# Reading an antibody interface on a KTSC domain protein

The target is a KTSC domain containing protein: MAHYAYLQNQIVVDIIVGKDENELIDGLDPETYYAIGTPYTVKRTSYNGRIRYNYAGIGYVYDSIRDAFIPPKCHDEAVIDEATCRWTCANSDHDVVFPE

The starting binder is an antibody Fv: VH: QVQLVQSGAEVKKPGSSVKVSCKVSGGSLSNFAVNWVRQAPGQGLEWMGRILPIADLTNYAQKFQGRVTITADESTSTAYMELSSLRSEDTAVYYCARQDHDSGLEIWGQGTMVTVSS VL: DIQMTQSPSSLSASVGDRVTITCQASQDVIPFFNWYQHKPGKAPNLLISDAKNLQTGVPSRFSGSGSGTHFTFTISSLQPEDIATYYCQHLNPFFPQTFGQGTKLEIK

Predicted structure:
Amino acid sequence: MAHYAYLQNQIVVDIIVGKDENELIDGLDPETYYAIGTPYTVKRTSYNGRIRYNYAGIGYVYDSIRDAFIPPKCHDEAVIDEATCRWTCANSDHDVVFPE
Amino acid sequence: QVQLVQSGAEVKKPGSSVKVSCKVSGGSLSNFAVNWVRQAPGQGLEWMGRILPIADLTNYAQKFQGRVTITADESTSTAYMELSSLRSEDTAVYYCARQDHDSGLEIWGQGTMVTVSS
Amino acid sequence: DIQMTQSPSSLSASVGDRVTITCQASQDVIPFFNWYQHKPGKAPNLLISDAKNLQTGVPSRFSGSGSGTHFTFTISSLQPEDIATYYCQHLNPFFPQTFGQGTKLEIK
């Protein structure tokens, strides 16, 4: 099984569990198949963060240039860490917790 | 840390409307989906709908379509659920709940009792 | 809307017993599935996400399994504090999300 994020204007609006990425469904890859009949783009995500930097969450942004799911910015002063595609800042009061 | 604080109990007459508020403190309103769930006396939990403010996306259960309106005011960090054309069957405790990245309703408000009686 | 049929509707068991609750969906497409505990006077509490993922701080005696249309929730050794009503919930994108009818669990 694999996880798939539904995107509206590059914002993650829902996540599903579906077929493995290498399984065809009616001759289609899962990202294409799960998008049929919806206005949304579908991008695979990984619970362990092995693809697209971070496991997608509702409210995350998909960055098409980095090919990354990026959590919401924690504070206006935060700076993206290009190695993790996660926000870093001096303020320790964060609403999002990342797996180790 | 993150808390959802709801408005107080209400007593309403049949045919009127109720608007319950849900203030998010210690966290973000706009970046998470806020769901509304109710429980009538002696009944189970019933999902009513949700709003994801950053995506401007609202979803409603078919049962409530046309009677429920869910909104968010980012300036006050408050979500609202308005239920119109109230009936006695709408007597229930109404909860707001913030949906986490794993799609679970992890953080809940304390509940708001709405009583509909003549 | 997808209907969730939860079984049994009520259950009485002794401390130390294994308790099993099931949920069945009306359609074969329920990719995301959660379990909640609801005690009187409190808000519901998420126990298990994505069918099997135990939430932080939830005792290991709780577990979930299943896929497709059939899901199972288990308490391996019932404790007195487990008195509650338990609910399954399905999540599917862009469809109304639903809870099961609930299972009221009591200690003999």

The site combines a strand, Ile11 to Val17, with loop residues including Tyr40, Ile58, Pro72 and Asp95. It is largely hydrophobic, with acidic side chains at Asp14 and Asp95. Binder residues carry VH or VL, and all others belong to the target. Numbering is sequential along each chain, not by an antibody convention.

Structures and binding effects here are model predictions, and experiments might disagree. Each design is compared with the parent sequence, the best one so far, which stays unchanged unless swaps are carried forward.

## The Asp95 loop and the Asp14 strand

With VH Asn31→Leu/Arg98→Trp, predicted affinity falls sharply. In the parent, VH Asn31 rests on Pro72 and VH Arg98 forms a salt bridge with Asp95. The variant has no reliable pose. Tryptophan cannot pair with the acid's charge, a plausible cause, though either swap may contribute.

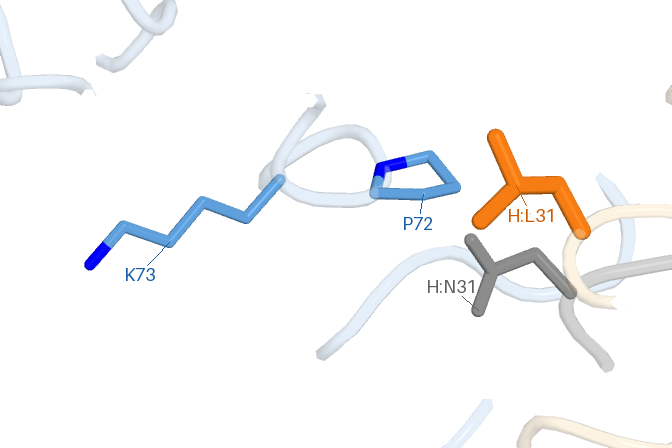
VH Asn31→Leu beside Pro72 and Lys73, with the old side chain gray, the new one orange and target residues blue. The close-ups each come from a single predicted structure, whose polar contacts are dashed; the description keeps to bonds found in a majority of the models.

VH Asp102→Ser/VL Pro93→Phe outperforms the parent in silico. VL Pro93 meets only Asp14, whereas phenylalanine also reaches Val13 and Ile58 and hydrogen-bonds to Asp14 through its backbone. Proline lacks the backbone NH needed to donate such a bond. VL Asn92 also bonds to Asp14, while VH Arg50 loses its links to Val13 and Asp14. Neither residue at VH 102 makes a steady contact, but removing an acid may suit this site. Both swaps carry forward.

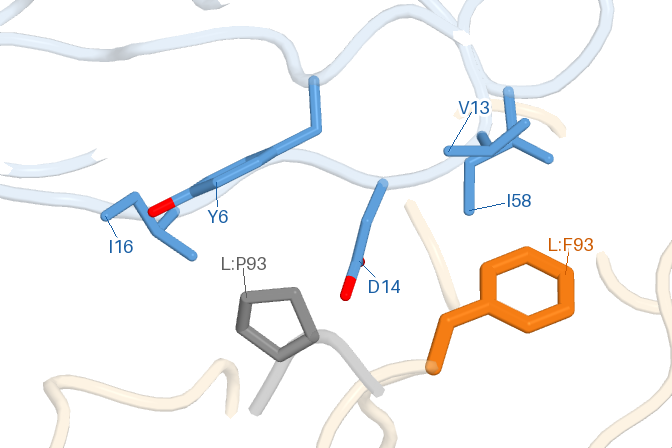
VL Pro93→Phe with Val13, Asp14 and Ile58.

VL Ile30→Leu/Asn53→Arg is expected to help. VL Ile30 sits against Val17, while leucine only brushes Ile15, Ile16 and Val17. VL 53 grazes Tyr47 before and after. These faint contacts do not explain the gain. Both swaps join the parent sequence.

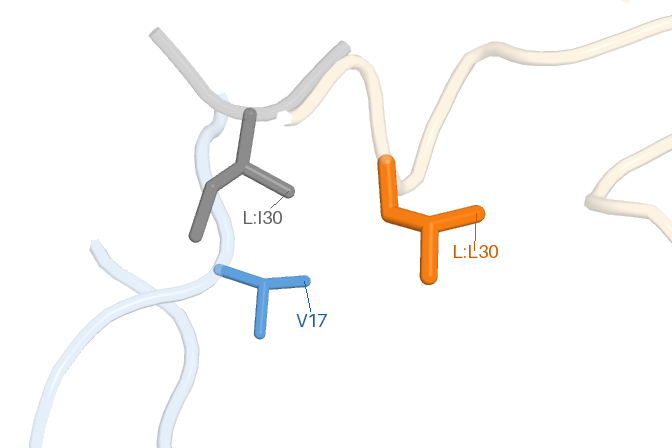
VL Ile30→Leu near Val17, with the old binder laid onto the new pose.

VH Phe32→Ala/VL Leu30→Met is predicted to be very harmful. Alanine gives up the ring's contact with Asp95, and methionine merely skims Val17. Hydrogen bonds from VH Ser28 to Asp95 and from VH His101 to Ile58 also disappear, suggesting that the ring supports neighbouring loops.

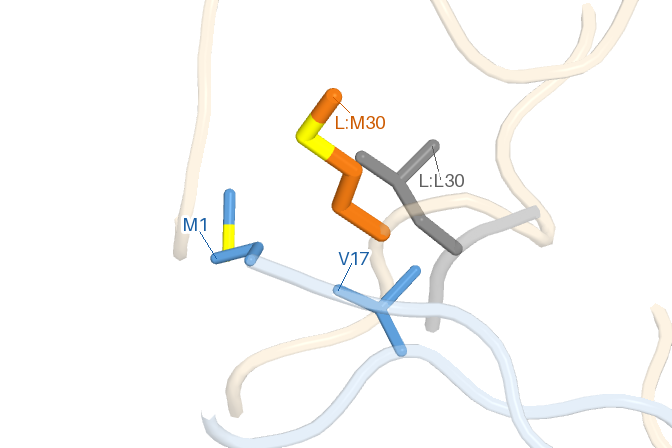
VL Leu30→Met with Met1 and Val17.

## Around CDR-H2 and the Val13 patch

VH Gly27→Arg/Leu52→Trp is far less likely to bind, by the model. VH Gly27 originally grazes Asp95, and VH Leu52 nestles against Val13 and Ile58. No dependable pose emerges. Tryptophan may crowd that hydrophobic patch, or the loss of glycine may strain CDR-H1.

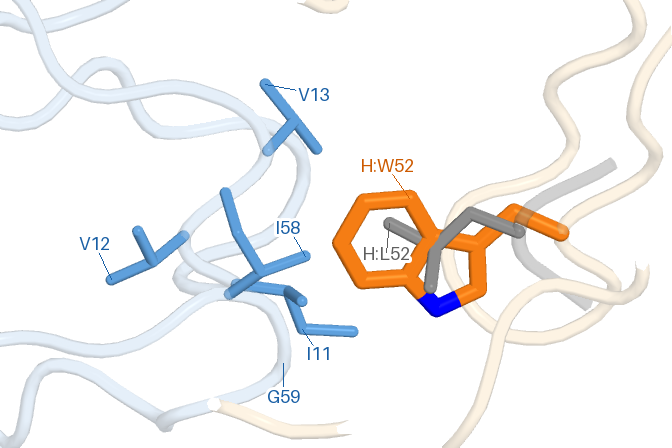
VH Leu52→Trp among Ile11, Val13 and Ile58.

VH Leu57→Gly underperforms in silico. Leucine covers Val13, while glycine makes no lasting contact. This lone swap suggests that nonpolar cover for Val13 matters, although glycine may also loosen the loop.

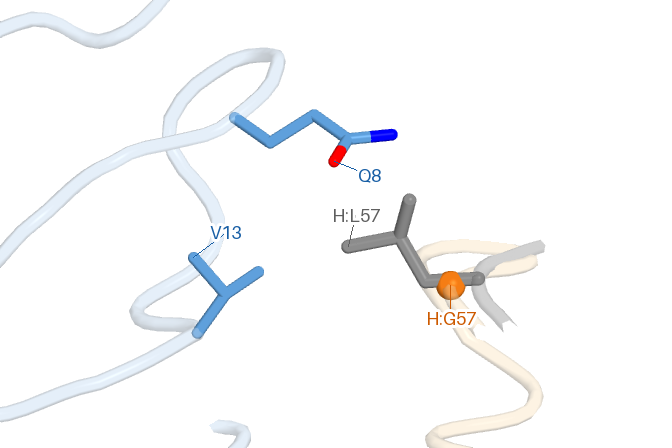
VH Leu57→Gly beside Gln8 and Val13.

VH Asn31→Lys/VL Phe94→Ile is expected to hurt considerably. Lysine keeps the Pro72 contact and adds a hydrogen bond to the Lys73 backbone. Isoleucine retains phenylalanine's partners, Tyr6, Asp14 and Tyr40, and adds a backbone bond to Asp14. The contacts leave the loss unexplained, a reminder that added bonds need not improve a design.

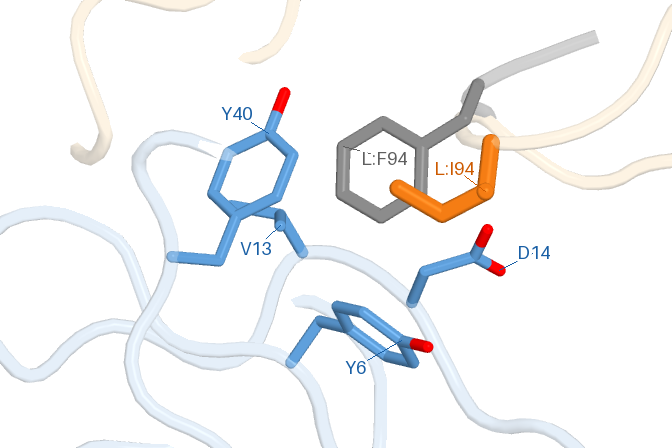
VL Phe94→Ile with Tyr6, Asp14 and Tyr40.

Predicted affinity falls with VH Ala55→Asn. Alanine touches Ile11 and bonds to Gln8 through its backbone. Asparagine keeps both partners, but the Gln8 bond no longer uses the binder's backbone. A larger polar group may be costly to strip of water beside Ile11.

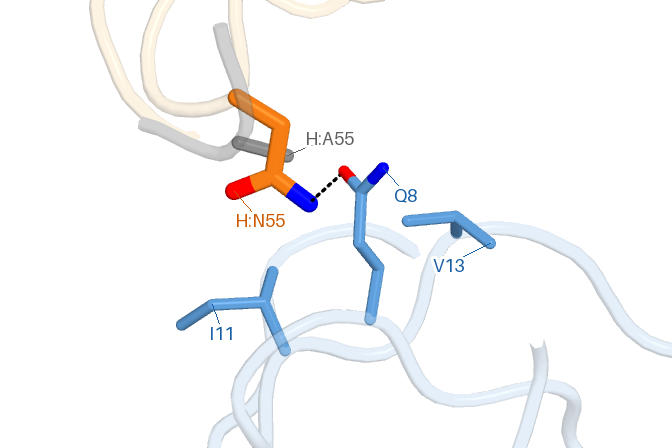
VH Ala55→Asn with Gln8, Ile11 and Val13.

## CDR-L3 and the surrounding loops

VH Arg98→His/VL Phe94→Arg underperforms by a wide margin in silico. The model cannot place this variant with confidence. Histidine, shorter and mostly neutral, is probably a poor substitute in the Asp95 salt bridge, while arginine puts a charge where a ring met Tyr6 and Tyr40. Either could be responsible.

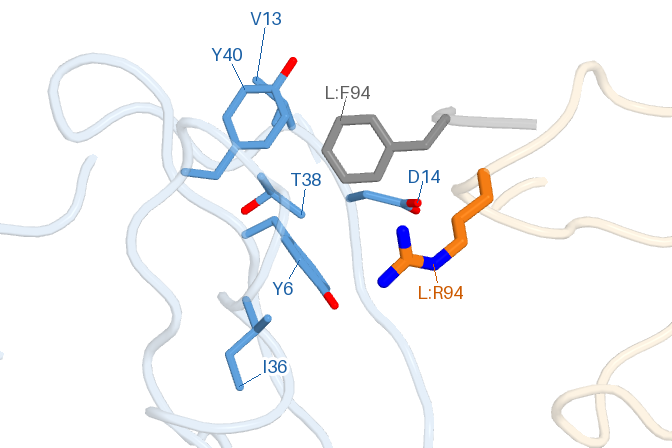
VL Phe94→Arg near Tyr6, Asp14 and Tyr40, with the variant laid onto the earlier pose.

VH Gly27→Asn/VL Phe94→Tyr is predicted to be harmful. Asparagine contacts and hydrogen-bonds to Asp95, which glycine only grazes, but VH Ser28 loses its bond to that residue. Tyrosine keeps Tyr40, trades Tyr6 for Thr38 and bonds to Asp14 through its backbone. The new contacts seem not to repay the lost ones.

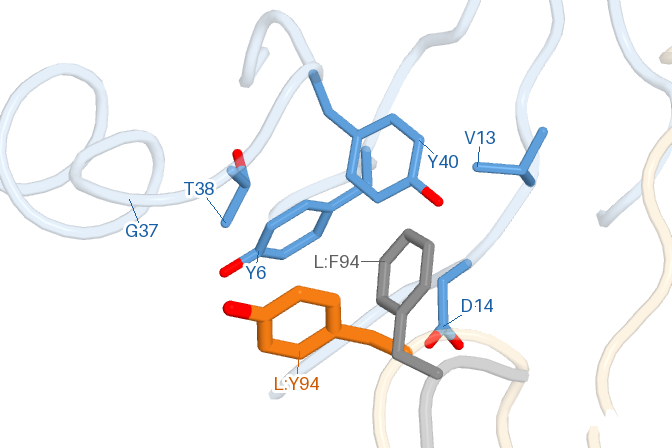
VL Phe94→Tyr with Tyr6, Asp14, Thr38 and Tyr40.

For VH Leu57→Thr/VL Pro31→Val, predicted affinity drops steeply. Threonine only brushes Gln8 and Val13, and valine loses proline's hold on Ile15 and Ile16. VH Arg50 regains its bonds to Val13 and Asp14, apparently too little to offset the lost hydrophobic contact. Like glycine, threonine seems too small at VH 57.

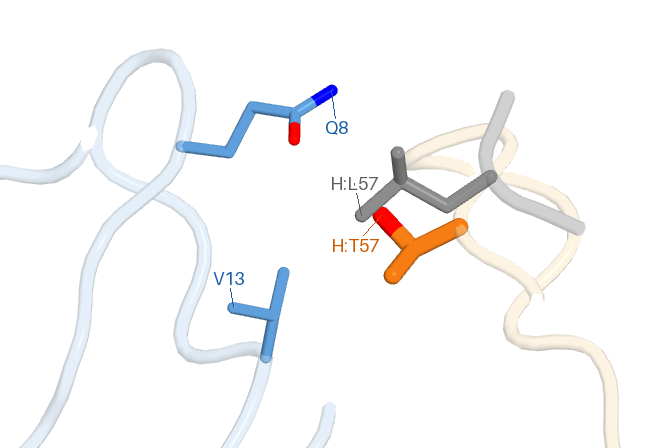
VH Leu57→Thr beside Gln8 and Val13.

VH Leu52→Gly/VL Phe93→Leu is expected to hurt badly. The parent's VH Leu52 lies on Val13 and Ile58, and VL Phe93 on Asp14, but the variant yields no trustworthy pose. With the earlier tryptophan design, this hints that VH 52 needs a medium-sized side chain, though neither design isolates it.

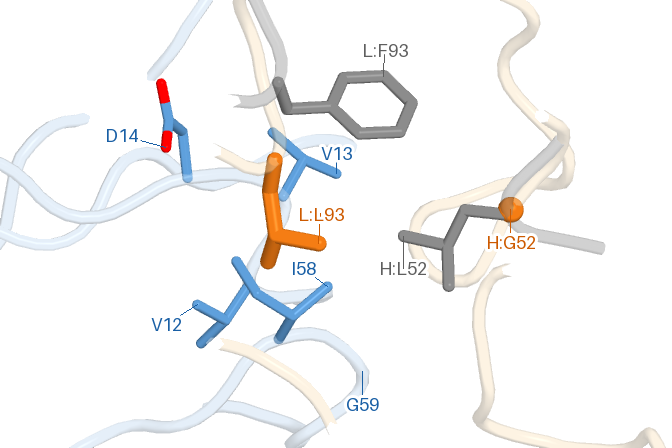
VL Phe93→Leu and VH Leu52→Gly near Val13, Asp14 and Ile58, with the variant laid onto the earlier pose.

VL Phe93→Met is more likely to bind, by the model. In this parent, phenylalanine meets only Asp14. Methionine keeps that contact and the backbone bond while also reaching Val13, and VH Arg50 recovers its bond to the Val13 backbone. A flexible nonpolar chain may fit here more easily than a rigid ring. The swap is carried forward.

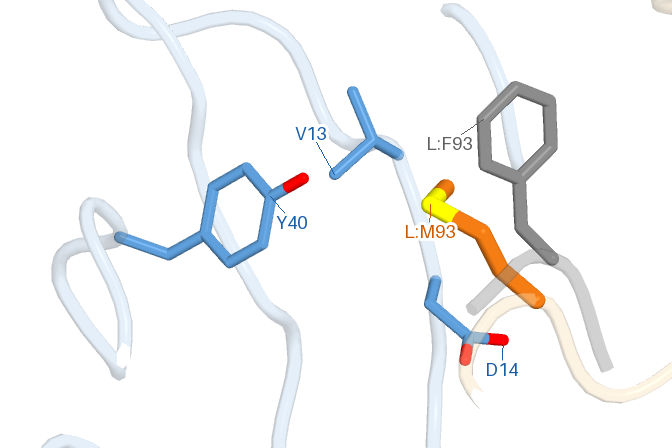
VL Phe93→Met with Val13, Asp14 and Tyr40.

## CDR-H3, Ile58 and the neighbouring light chain

VH His101→Tyr/VL Phe32→Asn is much less likely to bind, by the model. Histidine lies against Gly57, Tyr60, Pro72 and Val96, and both its backbone and side chain bond to the Ile58 backbone. Tyrosine adds contact with Phe98 but loses the side-chain bond. VL Asn32 bonds to the Ile15 backbone, replacing the ring's hydrophobic contact with Ile15 and Ile58.

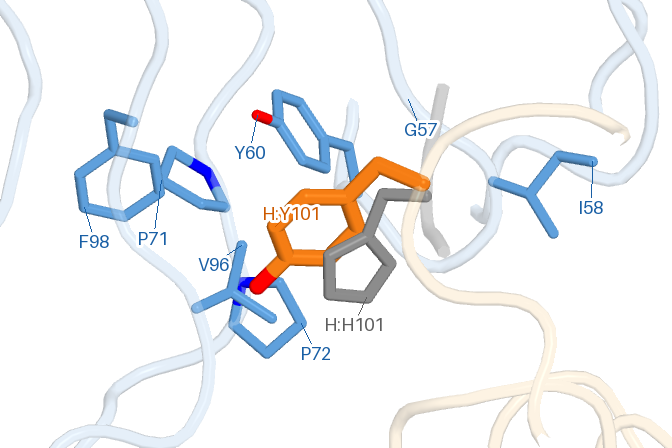
VH His101→Tyr with Ile58, Tyr60, Pro72 and Phe98.

VH His101→Tyr alone also greatly underperforms in silico. The pose shifts, leaving tyrosine against Pro71, Pro72 and Val96, bonded to the Pro72 backbone instead of Ile58. VH Ser28 and VH Phe32 leave Asp95. This swap suffices for a large predicted loss, probably because tyrosine cannot reproduce the geometry of histidine's ring nitrogen.

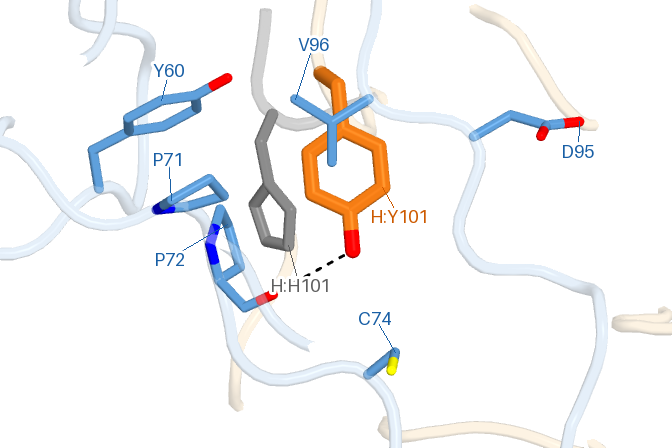
VH His101→Tyr near Pro71, Pro72 and Val96, with the old binder laid onto the new pose.

VL Pro31→Ala/Met93→Phe is expected to hurt. Proline spans Ile15, Ile16 and Val17, whereas alanine just grazes Val17. Phenylalanine keeps Asp14 but exchanges Val13 for Tyr40. Since this reverses the preceding gain, the alanine's share of the loss is uncertain.

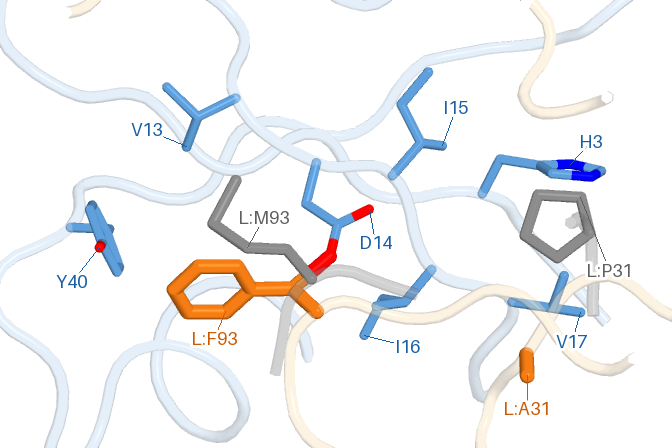
VL Met93→Phe and VL Pro31→Ala along Val13 to Val17.

Predicted affinity plunges with VH His101→Tyr/VL Gln97→Arg. Tyrosine stays near Tyr60, Pro72 and Val96 but makes no bond to Ile58. Arginine, replacing a glutamine with no steady contact, only brushes Asp14, and VL Pro31 leaves Ile15 and Ile16. The added charge does not compensate for the tyrosine.

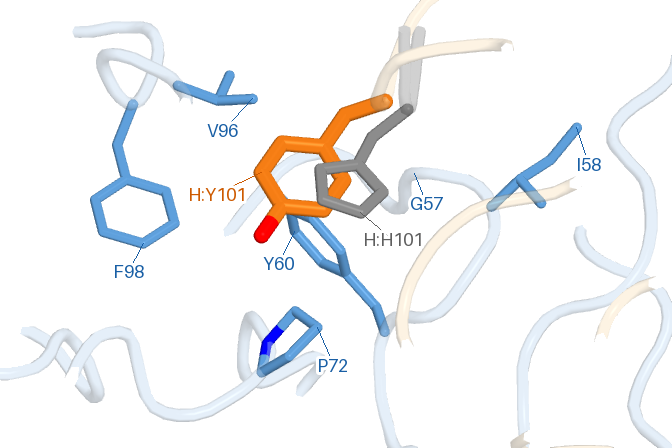
VH His101→Tyr with Ile58, Tyr60 and Val96.

VH Asp100→Gln/VL Met93→Phe is predicted to be strongly harmful. Glutamine skims Asp95 and Val96, where aspartate has no stable target contact. Phenylalanine keeps Val13 and Asp14 but lacks methionine's backbone bond, and VH His101 loses its backbone-to-backbone bond with Ile58. VH Asp100 may help shape CDR-H3, though its effect is not isolated.

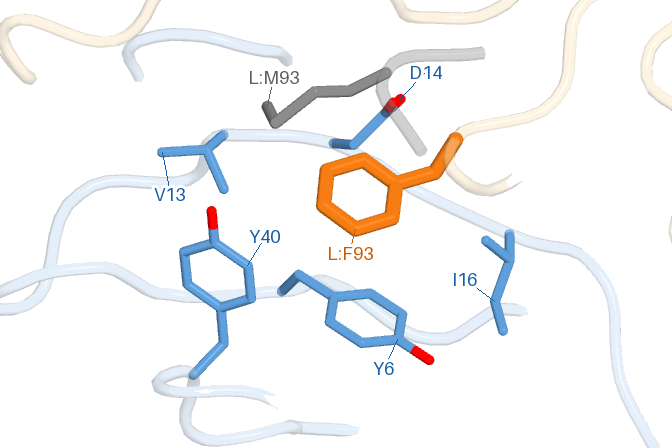
VL Met93→Phe with Val13, Asp14 and Tyr40.

## The whole interface

The best design carries VH Asp102→Ser and VL Ile30→Leu/Asn53→Arg/Pro93→Met. It far outperforms the start in silico, with a confidently modelled interface in which VL Arg53 hydrogen-bonds to Tyr47.

Its sequence is: VH: QVQLVQSGAEVKKPGSSVKVSCKVSGGSLSNFAVNWVRQAPGQGLEWMGRILPIADLTNYAQKFQGRVTITADESTSTAYMELSSLRSEDTAVYYCARQDHSSGLEIWGQGTMVTVSS VL: DIQMTQSPSSLSASVGDRVTITCQASQDVLPFFNWYQHKPGKAPNLLISDAKRLQTGVPSRFSGSGSGTHFTFTISSLQPEDIATYYCQHLNMFFPQTFGQGTKLEIK

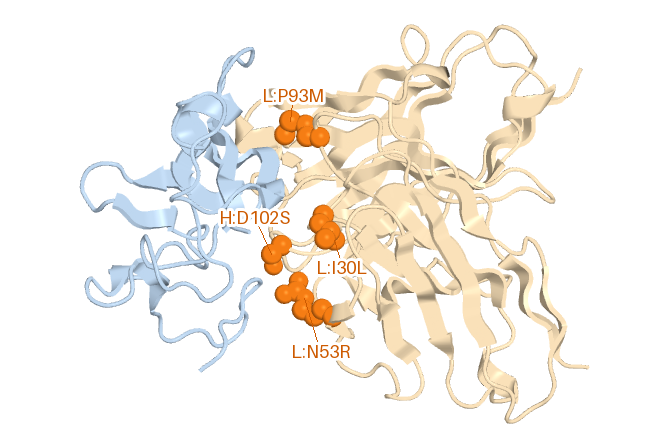
The final complex, with the target pale blue, the binder pale orange and side chains changed from the start as orange spheres.

The predictions favor nonpolar cover along the target's strand: a small alanine at VH 55 beside Ile11, leucine at VH 57 over Val13, and flexible methionine at VL 93, its backbone bonded to Asp14. They also favor histidine at VH 101, bonded to the Ile58 backbone. Single swaps support each of these choices.

Paired swaps suggest, less firmly, keeping VH Arg98 and VH Phe32 at Asp95, VH Leu52 and VL Phe32 at Ile58, VL Pro31 along Ile15 to Val17, and VL Phe94 against Tyr6 and Tyr40. The predictions argue against tyrosine at VH 101, removing the charge that pairs with Asp95, and trading close hydrophobic contact for an extra hydrogen bond.